# Changing an antibody Fv against a DNA repair methyltransferase

The target is a methylated-DNA–protein-cysteine methyltransferase from Pseudomonadota: MPLTPDPSAADELTRDAIGRLVRETPRHPKGRAVLKAGWIETPIGGMLAVADEARLHLLEFFGRKVLPAELARLRQTMDSSIDFGEAPPIAMAATELDAYFAGRSAAFETPLATPGSGFTEAVWAELRRIPPGETRTYGALARGMGRPQAVRAVGRANGANPIAIVIPCHRLVGADGALTGYGGGLWRKEWLLRHERSSHFIPVPQPITAT

The starting binder is an antibody Fv: VH: QVQLQQSDAELVKPGASVKISCKASGYSFIYEHIHWVKQKPEQGLEWIGYIIPYSGTKKYNEKFKGKATLTADKSSSTAYMQLNSLTSEDSAVYFCKMFILDYWGQGTTLTVSS VL: DIVMTQSQKFMSTSLGNRVSVTCKASQNKRIWVAWFQQKPGQSPKTLIYSTSSRFSGVPDRFTGSGSGTDFTLTINNVQSEDLAEYFCQQENVQPLTFGGGTKLEIK

This is the structural model for those sequences.
Amino acid sequence: MPLTPDPSAADELTRDAIGRLVRETPRHPKGRAVLKAGWIETPIGGMLAVADEARLHLLEFFGRKVLPAELARLRQTMDSSIDFGEAPPIAMAATELDAYFAGRSAAFETPLATPGSGFTEAVWAELRRIPPGETRTYGALARGMGRPQAVRAVGRANGANPIAIVIPCHRLVGADGALTGYGGGLWRKEWLLRHERSSHFIPVPQPITAT
Amino acid sequence: QVQLQQSDAELVKPGASVKISCKASGYSFIYEHIHWVKQKPEQGLEWIGYIIPYSGTKKYNEKFKGKATLTADKSSSTAYMQLNSLTSEDSAVYFCKMFILDYWGQGTTLTVSS
Amino acid sequence: DIVMTQSQKFMSTSLGNRVSVTCKASQNKRIWVAWFQQKPGQSPKTLIYSTSSRFSGVPDRFTGSGSGTDFTLTINNVQSEDLAEYFCQQENVQPLTFGGGTKLEIK
């Protein structure tokens, strides 16, 4: 493996630091408290999940440097504080992630709230069509969308993914197969791809060759 | 440094059972897929199955169902393979292997002899 | 089951040469292929995983390639330490299966 997992050596925020970020209150009072936050433990590190009663809005590893900005954006766009608590989409995502890491399933049906531009939403939809264990280049995905000159914009949309693993941005790679642009660290990207390439994730069938 | 250390060679009689251990160090193996492989000099390499210690999820090559039982002890970072109802056909070198990190154990030679 | 066939059981070469070890799958099932090196009395060592990804610490003179049913391990600039047996394995269609091996001799 090019990168070895080392959760103790990463430049990661502690649970206390993330807890403070979640409980951060703006100077002025804000509206409702419709967003709930929860922790999801995974083999490759802890994740913060944020959801309303209907949809998952965020699922990020501790090491994501964009996490403070994502939380601030959610508070603003939802006109809501974020409070630790239960929400059905968090429980559903936790169940599906457990099945994923256990090698039982790569299916995710947790409802998502991904309010991006039409182009960004299209990129994320295409990512979800990439089967586990398979990859696409940024260029190939742009061409498949009918936007062959939009390679950099595809890369930005991929990096803006707020819901790691469920939207499989780890399945998008550079033209030479390089593992680039993963905010959770390249070792997590490699880990996820290697995990998905084992025999418990059955590849898409192809016609049997008569040779 | 990542290492898989297997238990010592075994000499056993037909009909017996044996339990081969595979201890990981330098990396927490509970997140791995621990595979087991049989090697006979003239018959090459055969995949026995795997276990994911984190969840206890396991899969077996159908050829080895009933012959092999895979278990893991998360607290000791040790995977085990038990082989039952041994015959001379079970004489081989047995390897454990990490699938994600791709490190191999050193092998455990099993000799089944009357 | 997918049978992995290494048609050449023995290959002989000289230092500095380029050799190609081939592996053919009996079915086109979108498999991933690994390559292992094994020296007498030792465990296998991983060279290539996921068809073309080089394992950490493996010299760049080892490359993996292929798709469909045809897969190749290429060794450029063969060195004396490359004297070994080489095995392919398909890694994702149960039961996982290995090729029969190719022994490389260096003159």

HC and LC mark the binder's heavy and light chains, each numbered sequentially; residues without a chain label belong to the target. All structures and outcomes here are predicted by computation, not measured.

The site centers on a helical stretch bearing Glu190, Trp191, Arg194, His195, Arg197 and Ser198, followed by loop residues Ser199 and His200. It also includes a second helix around Ala102, nearby loops and the N-terminus. Each step is made on, and compared with, the best design so far, called the template.

## Step 1: HC H33N + LC Y49K

HC His33, in CDR-H1, hydrogen-bonds to His195 and packs against it. Framework residue LC Tyr49 hydrogen-bonds to Glu190 and lies against Met1 and Arg194.

The variant is predicted to bind far worse. It cannot be placed reliably, so its contacts are unknown. Losing both rings may remove close packing, and lysine could repel Arg194, but the two effects cannot be separated.

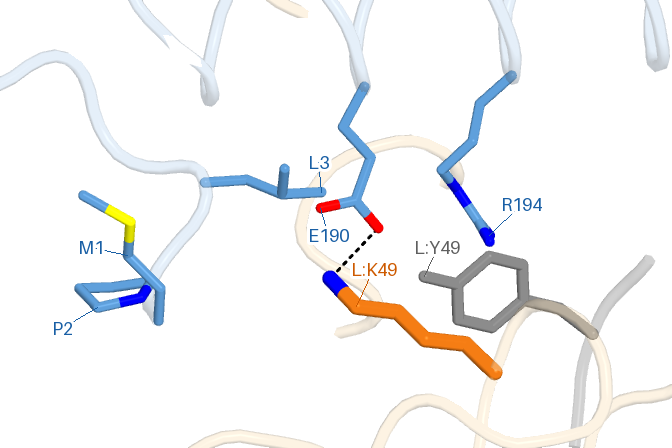
LC Y49K near Met1, Glu190 and Arg194, with the old side chain gray, the new one orange and target residues blue. The close-ups each come from a single predicted structure, whose polar contacts are dashed; the discussion ignores those that don't recur across predictions.

## Step 2: HC L101P

HC Leu101, in CDR-H3, only grazes Met1 and Pro5.

Proline is computed to be highly unfavorable and leaves the binding mode uncertain. Such light contacts hardly explain this. More likely, proline's constrained backbone distorts the loop that presents HC Phe99 and HC Ile100 to Arg194.

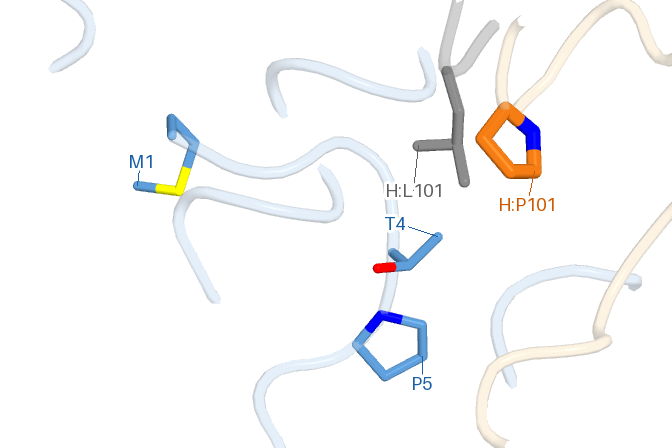
HC L101P beside Met1, Thr4 and Pro5.

## Step 3: LC S50D + LC N92D

LC Ser50, in CDR-L2, packs against Arg197 and hydrogen-bonds to it. LC Asn92, in CDR-L3, brushes Arg197, Ser198 and Ser199.

The pair scores far below the template, without a dependable structure. Acids near an arginine look complementary, but a poorly oriented carboxylate can shed water without gaining a salt bridge. Either change could be responsible.

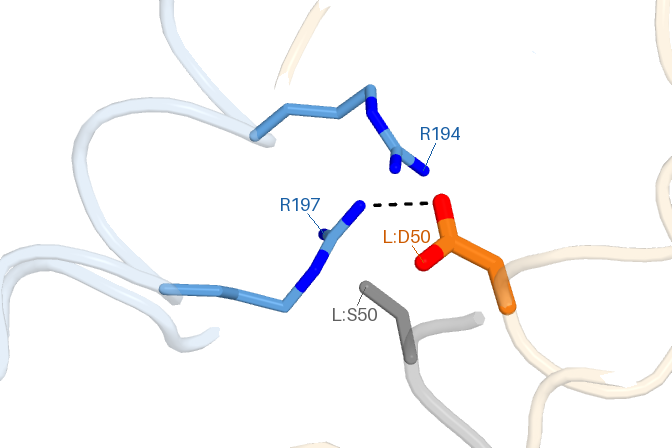
LC S50D with Arg194 and Arg197.

## Step 4: HC D102Q + LC N92W

HC Asp102, in CDR-H3, forms a salt bridge with Arg194, while LC Asn92 makes only glancing contact around Arg197.

This combination is expected to hurt, and its placement is unresolved. Neutral glutamine cannot keep the salt bridge, and tryptophan may crowd its surroundings; neither is tested alone.

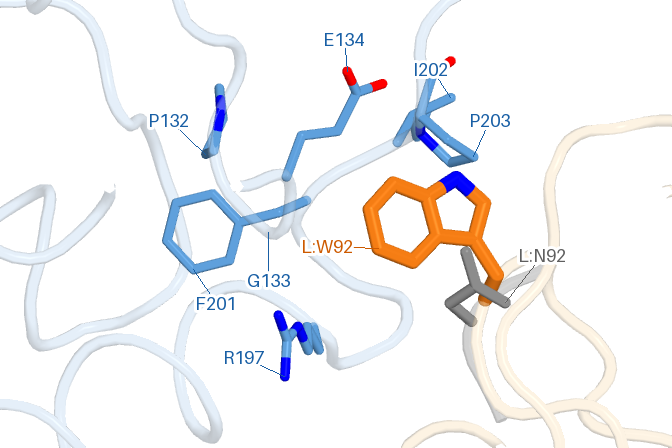
LC N92W laid onto the template's pose, near Glu134, Arg197 and Phe201.

## Step 5: LC S50F

This time LC Ser50, the hydrogen-bond partner of Arg197, changes alone.

Phenylalanine is predicted to bind far worse, and no trustworthy complex emerges. Aromatic rings can stack on arginine, but a space that fits serine may be too tight for one.

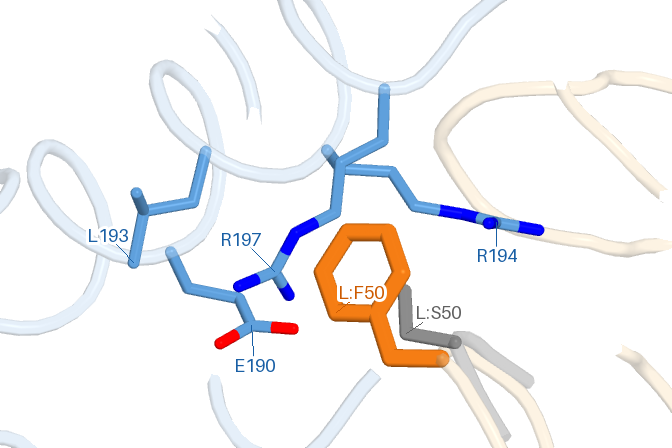
LC S50F laid onto the template's pose, among Glu190, Leu193, Arg194 and Arg197.

## Step 6: HC I52S + LC Q94Y

HC Ile52, in CDR-H2, lightly touches Phe101, Ala102, Gly103 and His200. LC Gln94, in CDR-L3, rests on Ser199 and hydrogen-bonds to it.

Together the changes are computed to be strongly unfavorable, with no clear docking position. Serine may leave a cavity, or tyrosine may fit poorly where flexible glutamine reaches the loop.

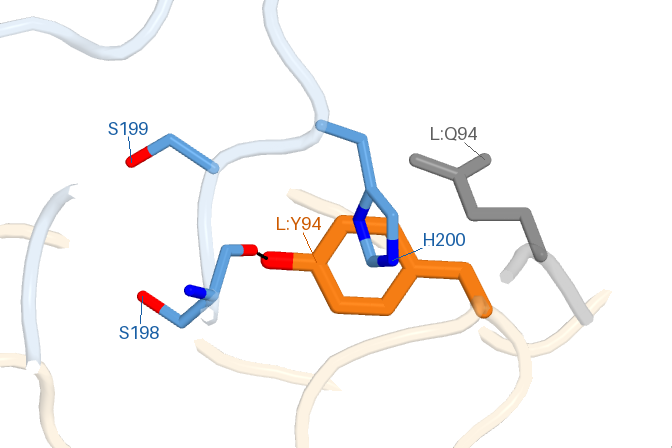
LC Q94Y beside Ser198, Ser199 and His200.

## Step 7: HC F99V

HC Phe99, in CDR-H3, packs against Arg194, Arg197 and Ser198, and its backbone hydrogen-bonds to Arg194.

Valine scores far below the template, and its contacts cannot be assigned. It could in principle keep the backbone bond, so the likelier loss is the broad ring that covers this face of the helix.

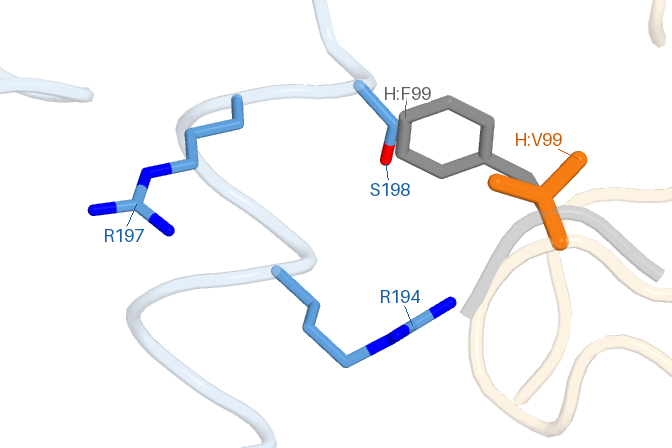
HC F99V facing Arg194, Arg197 and Ser198.

## Step 8: LC S50W

Tryptophan replaces LC Ser50 and its hydroxyl beside Arg197.

The change is expected to hurt badly, again with an uncertain structure. Together with the phenylalanine result, this suggests that the position has little room.

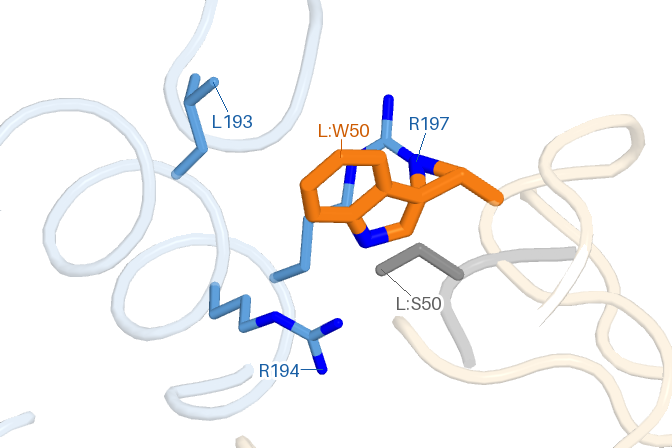
LC S50W near Leu193, Arg194 and Arg197.

## Step 9: LC K29I + LC W32Y

Both positions lie in CDR-L1. LC Lys29 has no persistent target contact, and LC Trp32 packs against Arg197.

The variant is predicted to bind better and becomes the template. LC Ile29 also lacks steady contact, and LC Tyr32 keeps a ring on Arg197, but the binder shifts. HC Tyr31 now packs on Phe101, HC His33 reaches Ser199, and HC His35 hydrogen-bonds to Ser198, while LC Ser50 loses its bond to Arg197. The smaller ring may let the heavy chain settle, or isoleucine may reshape the loop; neither change can take sole credit.

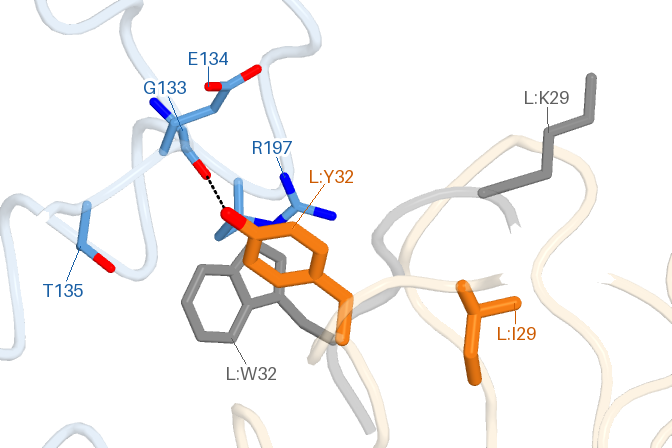
LC W32Y + LC K29I near Glu134 and Arg197, with the old binder laid onto the new pose.

## Step 10: HC Y54K

In this template, HC Tyr54 of CDR-H2 hydrogen-bonds to Asp98 and packs against it and Ala102.

Lysine is computed to be very unfavorable, and the model offers no firm arrangement. Although it could pair with Asp98, its flexible chain probably cannot replace a flat ring lying on the helix.

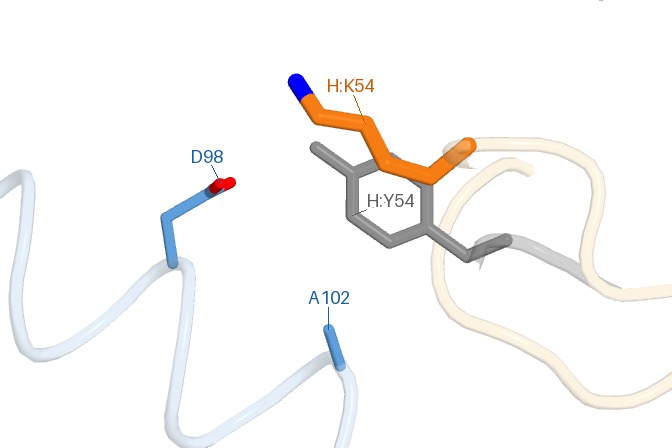
HC Y54K beside Asp98 and Ala102.

## Step 11: HC L101I

HC Leu101 now packs against Thr4.

Isoleucine scores above the template and is carried forward. It only skims Thr4, so contacts do not explain the gain. Its branched side chain may support the shape of CDR-H3 while leaving the backbone freer than proline does.

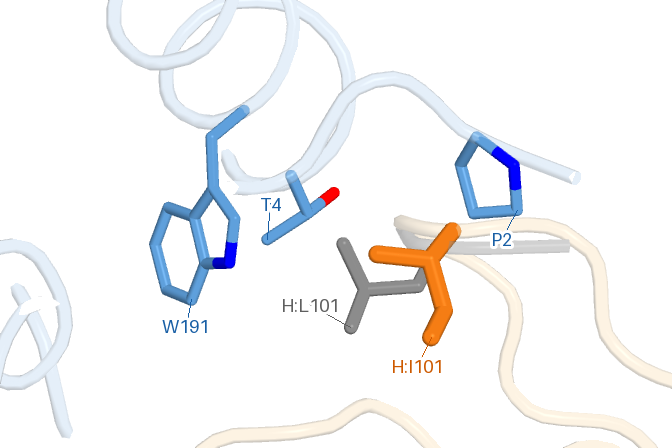
HC L101I with Pro2, Thr4 and Trp191.

## Step 12: HC H33Y

HC His33 hydrogen-bonds to His195 and Ser198, and packs against both and Ser199.

Tyrosine is predicted to bind far worse, with no credible placement. Histidine's compact ring can both donate and accept hydrogen bonds, in a geometry that tyrosine, like asparagine in step 1, probably cannot reproduce.

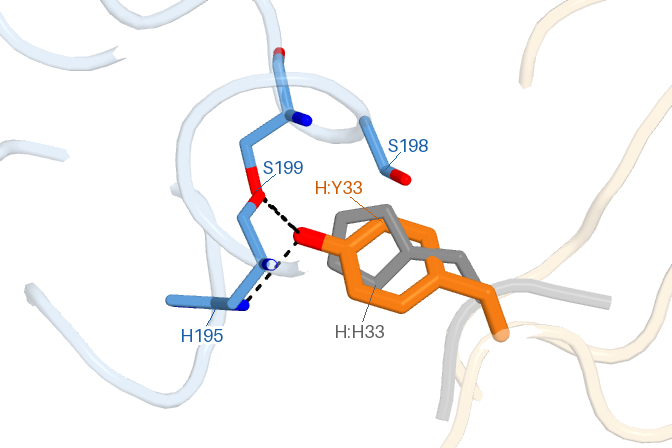
HC H33Y facing His195, Ser198 and Ser199.

## Step 13: HC T57I

HC Thr57, in CDR-H2, hydrogen-bonds to the backbone of Ala102.

Isoleucine is expected to help, and this variant becomes the template. HC Ile57 gives up the bond and packs against Gly103 and Arg104. Covering this loop with nonpolar surface plausibly outweighs a hydrogen bond that water could also supply.

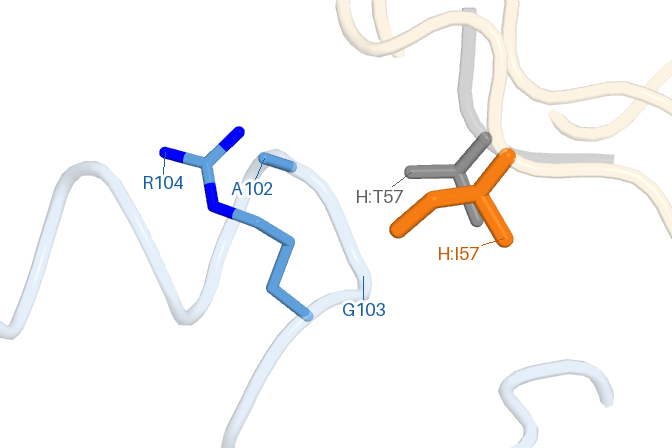
HC T57I beside Ala102, Gly103 and Arg104.

## Step 14: HC H33Y

The tyrosine change returns on the updated template, where HC His33 still engages His195, Ser198 and Ser199.

It again scores far below its template and yields no reliable complex. HC Ile57 apparently cannot compensate for disturbing this polar cluster.

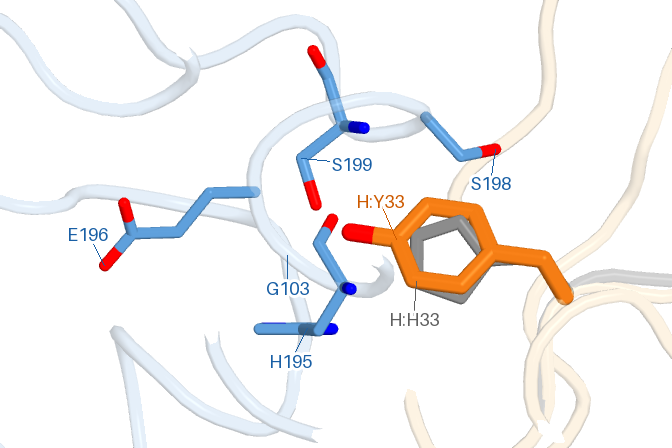
HC H33Y laid onto the template's pose, near His195, Glu196, Ser198 and Ser199.

## Step 15: HC K59R + LC S56R

HC Lys59, in CDR-H2, packs against His200. LC Ser56, in CDR-L2, makes faint contact with Met1 and Leu3.

The pair is computed to be about neutral, so the template stays. HC Arg59 keeps the packing and hydrogen-bonds to the side chain and backbone of His200. LC Arg56 finds no steady partner, and LC Phe55 loses its packing on Arg194. Gains and losses may cancel.

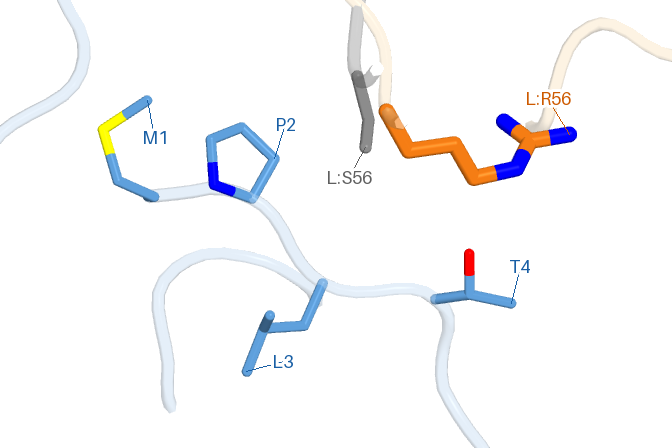
LC S56R near Met1, Pro2, Leu3 and Thr4.

## The resulting design

The best design comes from step 13 and carries HC T57I + HC L101I + LC K29I + LC W32Y. It is predicted to bind far better than the start, with a confidently modelled interface.

Its sequence is: VH: QVQLQQSDAELVKPGASVKISCKASGYSFIYEHIHWVKQKPEQGLEWIGYIIPYSGIKKYNEKFKGKATLTADKSSSTAYMQLNSLTSEDSAVYFCKMFIIDYWGQGTTLTVSS VL: DIVMTQSQKFMSTSLGNRVSVTCKASQNIRIYVAWFQQKPGQSPKTLIYSTSSRFSGVPDRFTGSGSGTDFTLTINNVQSEDLAEYFCQQENVQPLTFGGGTKLEIK

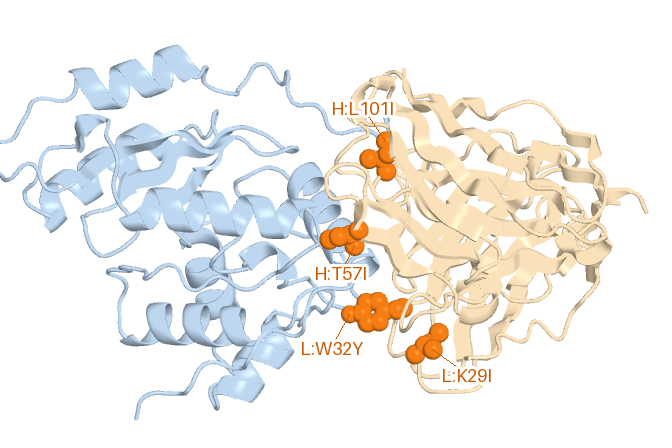
The final complex, with the target pale blue, the binder pale orange and side chains that differ from the start as orange spheres.

## What this target wants from a binder

The predictions favor hydrophobic and aromatic cover over Arg194 and Arg197. HC Phe99 spans both, HC Ile100 and LC Phe55 pack on Arg194, and LC Tyr32 lies on Arg197. LC Tyr49 adds packing and a hydrogen bond to Glu190. The adjoining His195–His200 surface suits well-placed polar groups, notably HC His33 and HC His35, with HC Tyr50 and LC Gln94 reaching the loop.

Around Asp98–Arg104, the models favor tyrosine at HC 54 and isoleucine over threonine at HC 57. Isoleucine is also preferred at HC 101, despite making little contact.

The predictions argue against large rings at LC 50, proline at HC 101, shrinking HC Phe99 to valine, and tyrosine at HC 33. They also caution against trading a fitted side chain for a complementary charge alone, as with lysine at HC 54.